# Fitting a nanobody to a DUF4168 domain

A lone phenylalanine sits among the methionines, leucines and alanines of a largely helical site on a DUF4168 domain-containing protein from Ignavibacteriota. This protein is the target, and the binder is a nanobody. All structures and binding outcomes here are computed, not measured.

Target: MKIRTVAMLLSISMFAAAFTVTGYGSSADDAMAVMKEYVETLESIKTVDDANAMKGKLQELGKKLSEMNGTEAEAQKLAEDPEFSELTQKMMNEVGRLMKDSEIGPIVTEAMQSISN

Starting nanobody: QVQLVESGGGLVQAGGSLRLSCAASGYTFIIIFMGWYRQAPGKERELVAGINLLIGTTYYADSVKGRFTISRDNAKNTVYLQMNSLKPEDTAVYYCAARLFYAPKYRYWGQGTQVTVSS

Folding the sequences together gives this model.
Amino acid sequence: MKIRTVAMLLSISMFAAAFTVTGYGSSADDAMAVMKEYVETLESIKTVDDANAMKGKLQELGKKLSEMNGTEAEAQKLAEDPEFSELTQKMMNEVGRLMKDSEIGPIVTEAMQSISN
Amino acid sequence: QVQLVESGGGLVQAGGSLRLSCAASGYTFIIIFMGWYRQAPGKERELVAGINLLIGTTYYADSVKGRFTISRDNAKNTVYLQMNSLKPEDTAVYYCAARLFYAPKYRYWGQGTQVTVSS
């Protein structure tokens, strides 16, 4: 399927600076990319309106993370990457900020349930 | 490498209590969920309680709600299962499990700890 193969390569090329060897959606590099977008989405939330607007996106990204199925070696590569450690810390910081808000916190908590399952 | 070590099982009278512990070591910052499963002889392993380590929310099987409490100590990379009002039907091997950010669901398992509740 020539068109499908080209489309997949074009999708990867839009991400090329971060993923020089990625071919498919379960690599450690692909998981890093989804994690980056997850954190950026949390960072974008400043108001209740932002939280409501981003809820669907957080749910979609959490589902992607929960469905990824990497190898032990790929999981170890991710664990050893200092960029992933930094993203985890940013995620924890943003969750802390958002949970302090009595209106935003419940919305974000509901949205983040998708990552657990 | 993530390793899980369970402790706290034993023999207890019905109505009694036990506290299980699961200590995680290795690349623990990639763990996003930890839970307790149990398996009685001749039965399938079932999820009993779990905790999302990112947002702190908890899950309980209906059969244990109100009796069991999962909690965590992030400084020790340890989760606990406080089991109160134990019944003979709670008799099982209890397994700690961890789900990583990226790897297959419940990729890492503890060795299991026996809980026996006598009537």

Numbering runs sequentially along each chain rather than by antibody convention. Initially, the binder's CDR1 loop meets target A79 and that phenylalanine, F84. CDR2 lies along target M112 to S116, and CDR3 reaches target M35, A75 and L78. Each variant is made from, and compared with, the best design so far.

## F101L

Good or bad for binding: F101L?

Prediction: Neither good nor bad. In CDR3, F101 packs against target A31, M35, L65, L78 and F84. Leucine keeps M35 and F84 and adds I115, so a smaller hydrophobic side chain apparently suffices here. F101 stays.

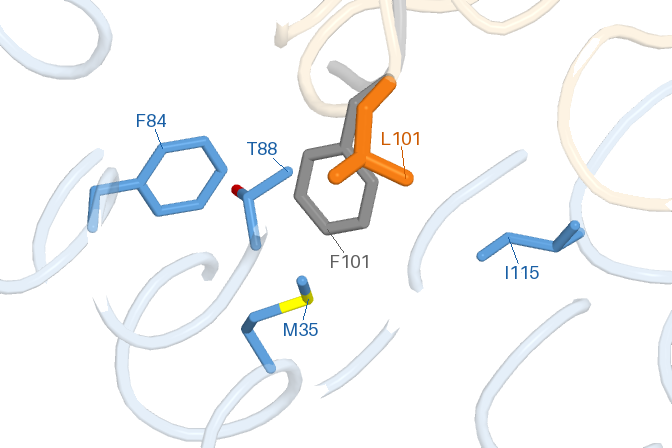
F101L near target M35, F84 and I115, with the old side chain gray, the new one orange and target residues blue. The close-ups each come from a single predicted structure, whose polar contacts are dashed; the text counts only contacts that most of the models share.

## I32G, L100E and R107E

Is I32G with L100E and R107E an upgrade?

Prediction: No, a downgrade. I32 in CDR1 only grazes target I115, and the two CDR3 residues have no steady contact, so lost contacts explain little. The variant has no reliable pose and is dropped.

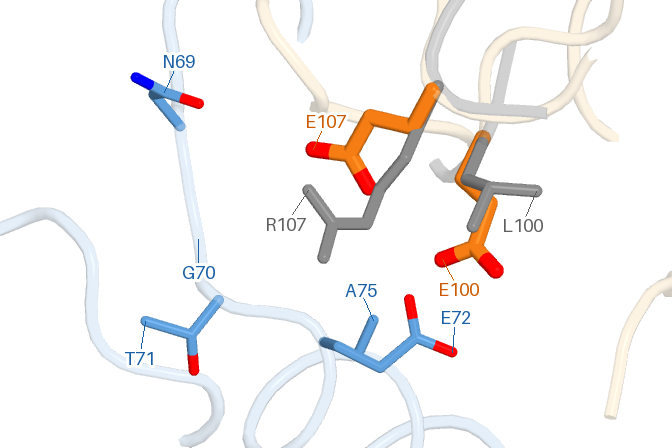
R107E and L100E laid onto the earlier pose, near target N69 and E72.

## L54I, R99V and F101A

Does L54I with R99V and F101A reduce binding?

Prediction: Yes, greatly. L54 in CDR2 packs against target M91 and I115, and R99 hydrogen-bonds to the backbone of target S116. Valine cannot make that bond, and alanine lacks the bulk of F101. Either loss may contribute, but no convincing pose emerges. The changes are discarded.

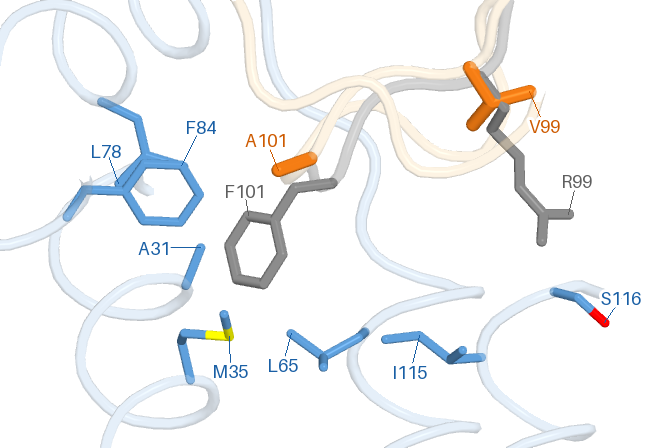
F101A and R99V laid onto the earlier pose, near target M35, F84 and S116.

## I30F, Y102F and A103M

Good or bad for binding: I30F, Y102F and A103M together?

Prediction: Good. In CDR1, F30 keeps isoleucine's contacts with target A79 and F84 and adds A75 and L78. Position 102 loses its hydrogen bonds to target S26, S27, A28 and E74, but retains most packing and gains a backbone bond with target G70. M103 reaches target T71 and E72, beyond alanine's reach. Broader packing may explain the shared gain, and all three carry forward.

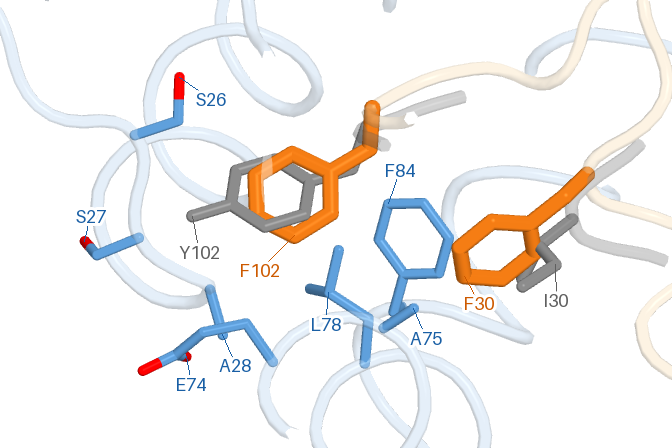
Y102F and I30F near target E74, A75, L78 and F84.

## F30I, I55T and F102H

Is F30I with I55T and F102H an upgrade?

Prediction: No, a large downgrade. F30 loses its ring, F102 becomes more polar, and threonine replaces the CDR2 isoleucine resting against target M99, T109, M112 and Q113. Hydrophobic packing plausibly suffers in all three loops, though the pose is too uncertain to tell. None is kept.

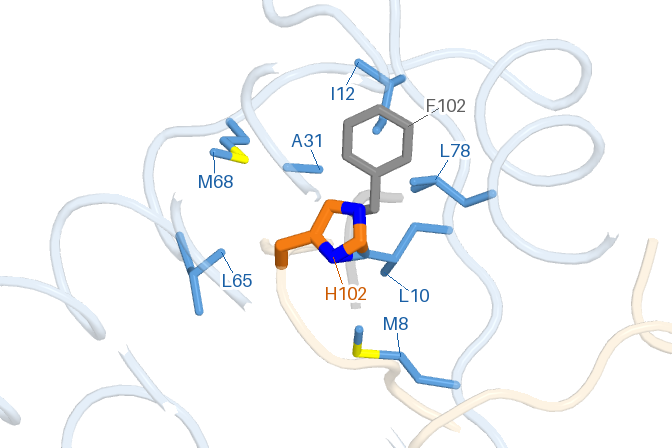
F102H with target A31, L65, M68 and L78.

## I32F, F102S and P104Y

Does I32F with F102S and P104Y reduce binding?

Prediction: Yes, sharply. Serine gives up the broad packing of F102, and the binder shifts. Y104 extends proline's contact with target N69 to G70, A75 and L78, while F32 stays peripheral. The added rings apparently cannot compensate, and the variant is dropped.

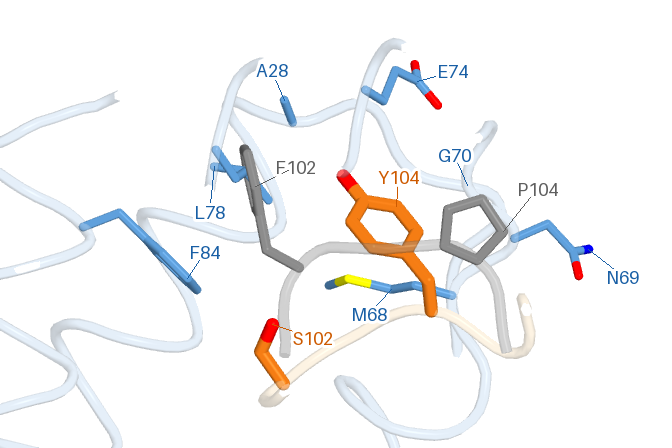
F102S and P104Y near target N69, G70 and L78.

## Y27R, K105F and R107I

Good or bad for binding: Y27R, K105F and R107I together?

Prediction: Very bad. Y27 in CDR1 lies against target Q76 and A79, K105 in CDR3 bonds to the backbone of target N117, and R107 skims target E72. Phenylalanine cannot replace lysine's bond, but without a trustworthy pose the cause stays open. All three are discarded.

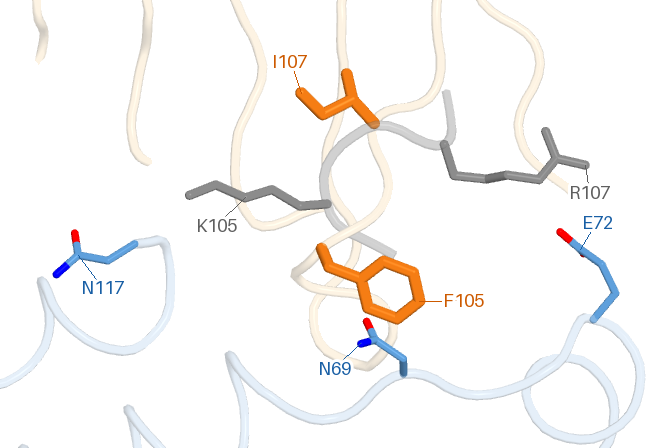
K105F and R107I laid onto the earlier pose, near target N69, E72 and N117.

## L53M, F101V and F102V

Is L53M with F101V and F102V an upgrade?

Prediction: No, a downgrade. V101 retains only target L65, and V102 only target A31, A75 and L78. Position 53 in CDR2 brushes target M92 either way. Valines are probably too short to stand in for both rings, and the variant is dropped.

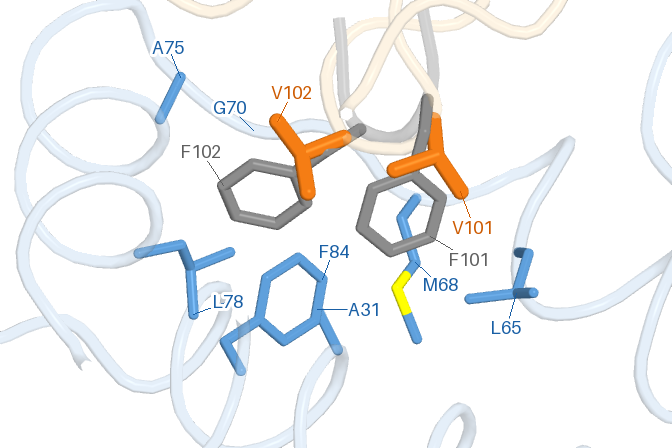
F102V and F101V near target A31, L65, A75 and L78.

## F29D, F30S and F102Y

Does F29D with F30S and F102Y reduce binding?

Prediction: Yes, it reduces it. In CDR1, D29 trades packing against target A79, F84 and T88 for a hydrogen bond to S85, while S30 makes only glancing contact. The binder shifts, and Y102 bonds to the backbone of target A75. Thinner packing around target F84 may be the cost. None carries forward.

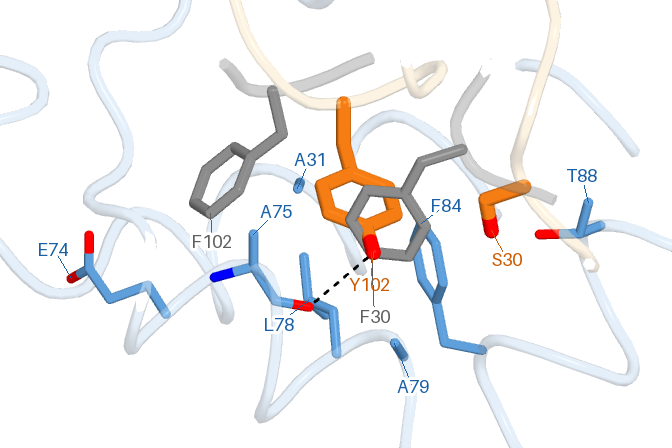
F102Y and F30S near target A75, L78 and F84.

## L54H, F102Y and Y108R

Good or bad for binding: L54H, F102Y and Y108R together?

Prediction: Bad. H54 leaves target M112 and I115 for M91. Y102 regains backbone bonds to target S26, S27 and A28, but R108 in CDR3 loses tyrosine's hydrogen bond to target E72 despite its complementary charge. The losses seem to outweigh the gains, and the variant is dropped.

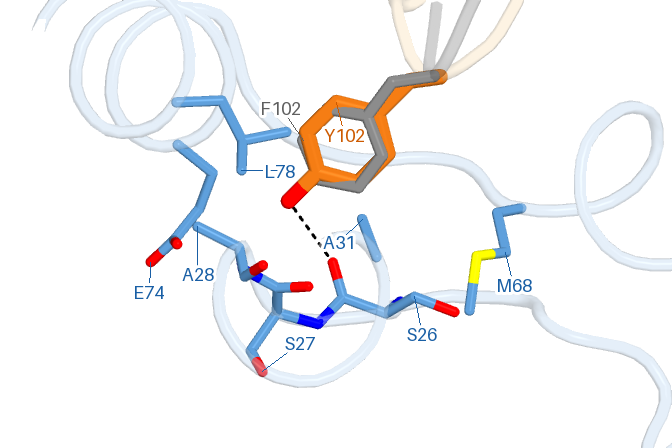
F102Y near target S26, S27 and A28.

## F29D, I32G and N52K

Is F29D with I32G and N52K an upgrade?

Prediction: Yes, an upgrade. In CDR2, N52 bonds to target S116, whereas the longer lysine bonds to the backbones of Q113 and S116 and to the Q113 side chain. D29 and G32 make little contact. The binder shifts, moving F30 from target A75 and L78 toward S85 and T88. Lysine's reach may help, though no change is tested alone. All three carry forward.

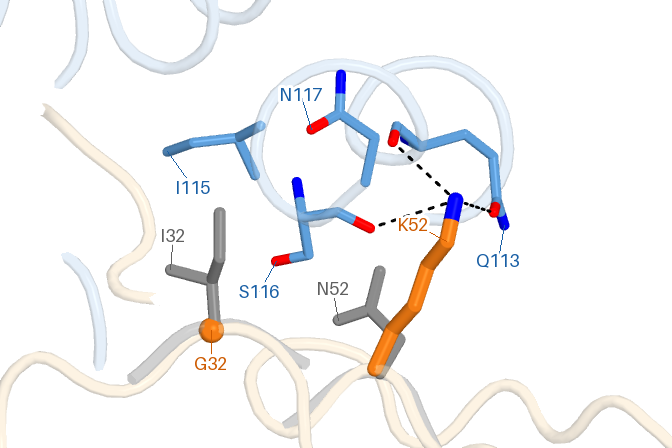
N52K and I32G near target Q113, I115 and S116.

## F102Y

Does F102Y alone reduce binding?

Prediction: No, binding holds. Either ring packs against target A75, L78 and F84. Tyrosine adds a bond to the A75 backbone without a clear benefit, suggesting that the ring matters more than the hydroxyl. F102 stays.

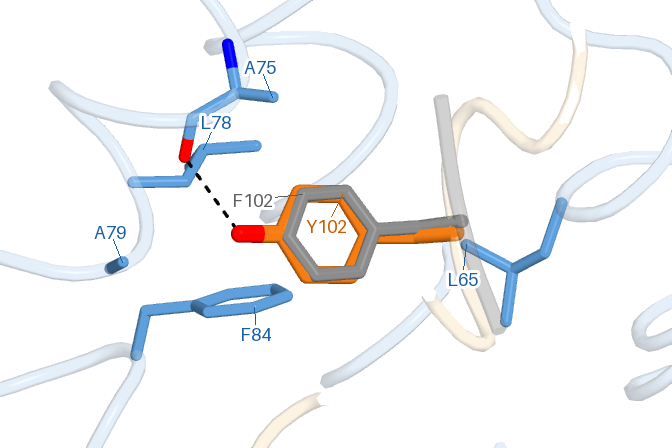
F102Y near target A75, L78 and F84.

## L54Q, F101W and Y108Q

Good or bad for binding: L54Q, F101W and Y108Q together?

Prediction: Very bad. Q54 exchanges packing against target I115 for a bond to S116, W101 swaps target F84 for L65, and Q108 loses hold of target E72. Binder K52 also loses a bond to target Q113. The damage may be spread across these positions, and nothing is kept.

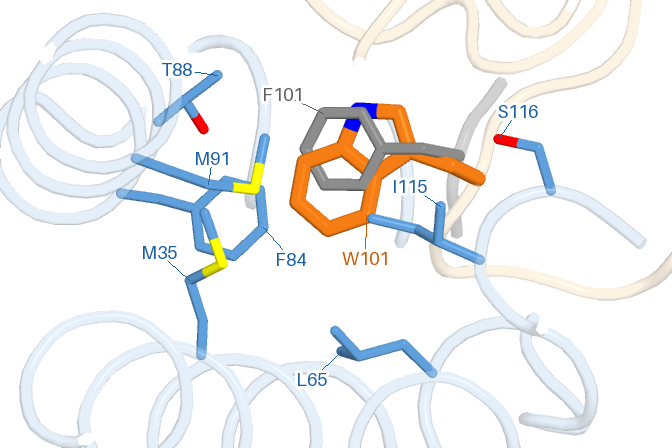
F101W near target M35, L65, F84 and I115.

## F30S

Is F30S an upgrade?

Prediction: No, a large downgrade. The ring covers target A79, F84, S85 and T88, while serine touches only F84. The binder shifts, losing contacts in CDR2 as well. This single change suggests that F30 anchors the pose, and it stays.

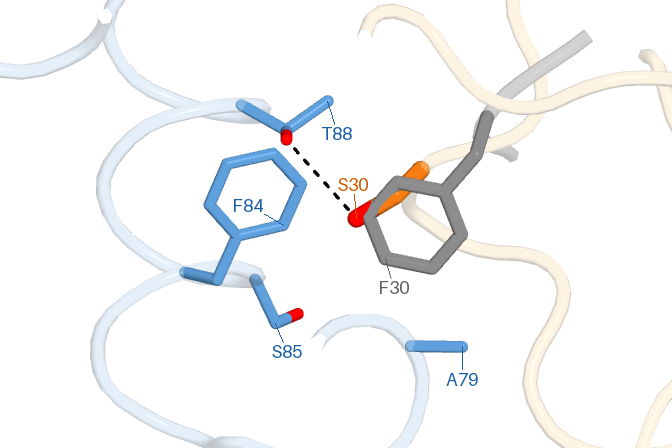
F30S near target A79, F84, S85 and T88.

## Y106V

Does Y106V reduce binding?

Prediction: No, binding holds. In CDR3, tyrosine's hydrogen bond to target E72 gives way to valine packing against T71 and E72. The exchange appears roughly even, and Y106 stays.

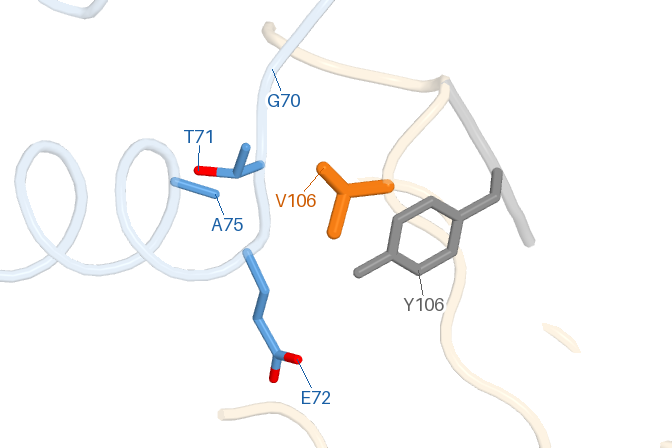
Y106V near target T71 and E72.

## Y106L

Good or bad for binding: Y106L?

Prediction: Good. Leucine also gives up the bond to target E72, but packs against G70 and T71. Elsewhere, binder K52 gains a bond to target N117, and R99 to the backbone of target S116. Leucine may fit this loop better than the shorter valine, or the benefit may be indirect. It is kept.

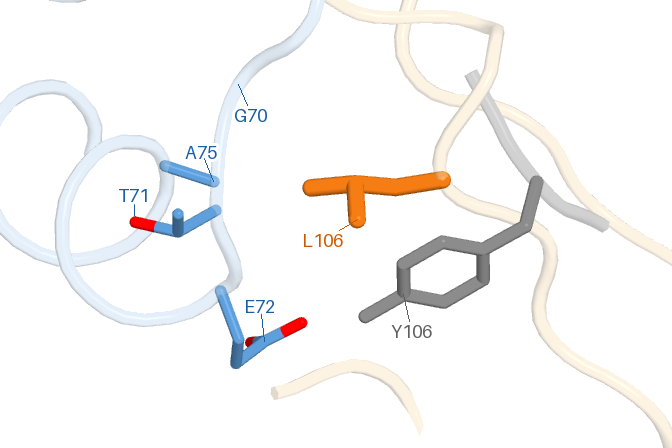
Y106L near target G70, T71 and E72.

## The resulting design

The best design overall carries F29D, I30F, I32G, N52K, Y102F, A103M and Y106L. It is predicted to bind far better than the starting nanobody, with a confidently modelled interface.

Final nanobody: QVQLVESGGGLVQAGGSLRLSCAASGYTDFIGFMGWYRQAPGKERELVAGIKLLIGTTYYADSVKGRFTISRDNAKNTVYLQMNSLKPEDTAVYYCAARLFFMPKLRYWGQGTQVTVSS

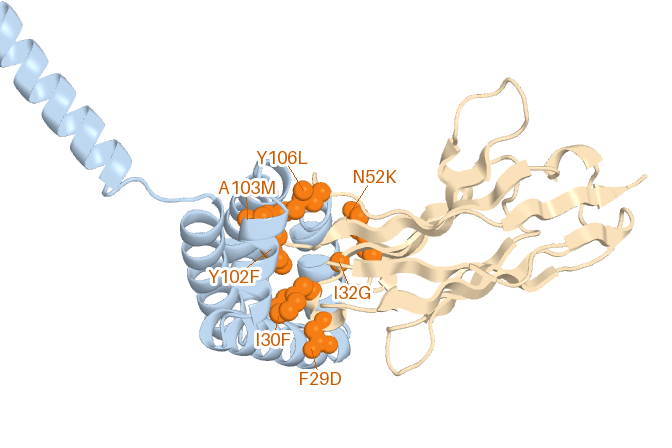
The final complex, with the target pale blue, the binder pale orange and the changed side chains as orange spheres.

## What this target wants

The predictions favor bulky hydrophobic side chains around target F84, supplied by binder positions 30, 101 and 102. Phenylalanine at 30 has direct support from a single change. Position 101 tolerates leucine in the starting design, and 102 accepts either phenylalanine or tyrosine.

Around that core, the favored design sets binder L54 against target M91 and I115, and I55 against target M99 and M112. Binder K52 and R99 offer long hydrogen-bond donors to the target's Q113 to N117 stretch. Leucine at 106 suits target G70 and T71, while binder Y108 bonds to target E72.

The predictions argue against serine at 30 and, on evidence from combined changes only, against small side chains at 101 or 102, polar ones at 54 or 55, and replacing Y108. An added hydrogen bond does not by itself promise stronger predicted binding, especially where hydrophobic packing is lost.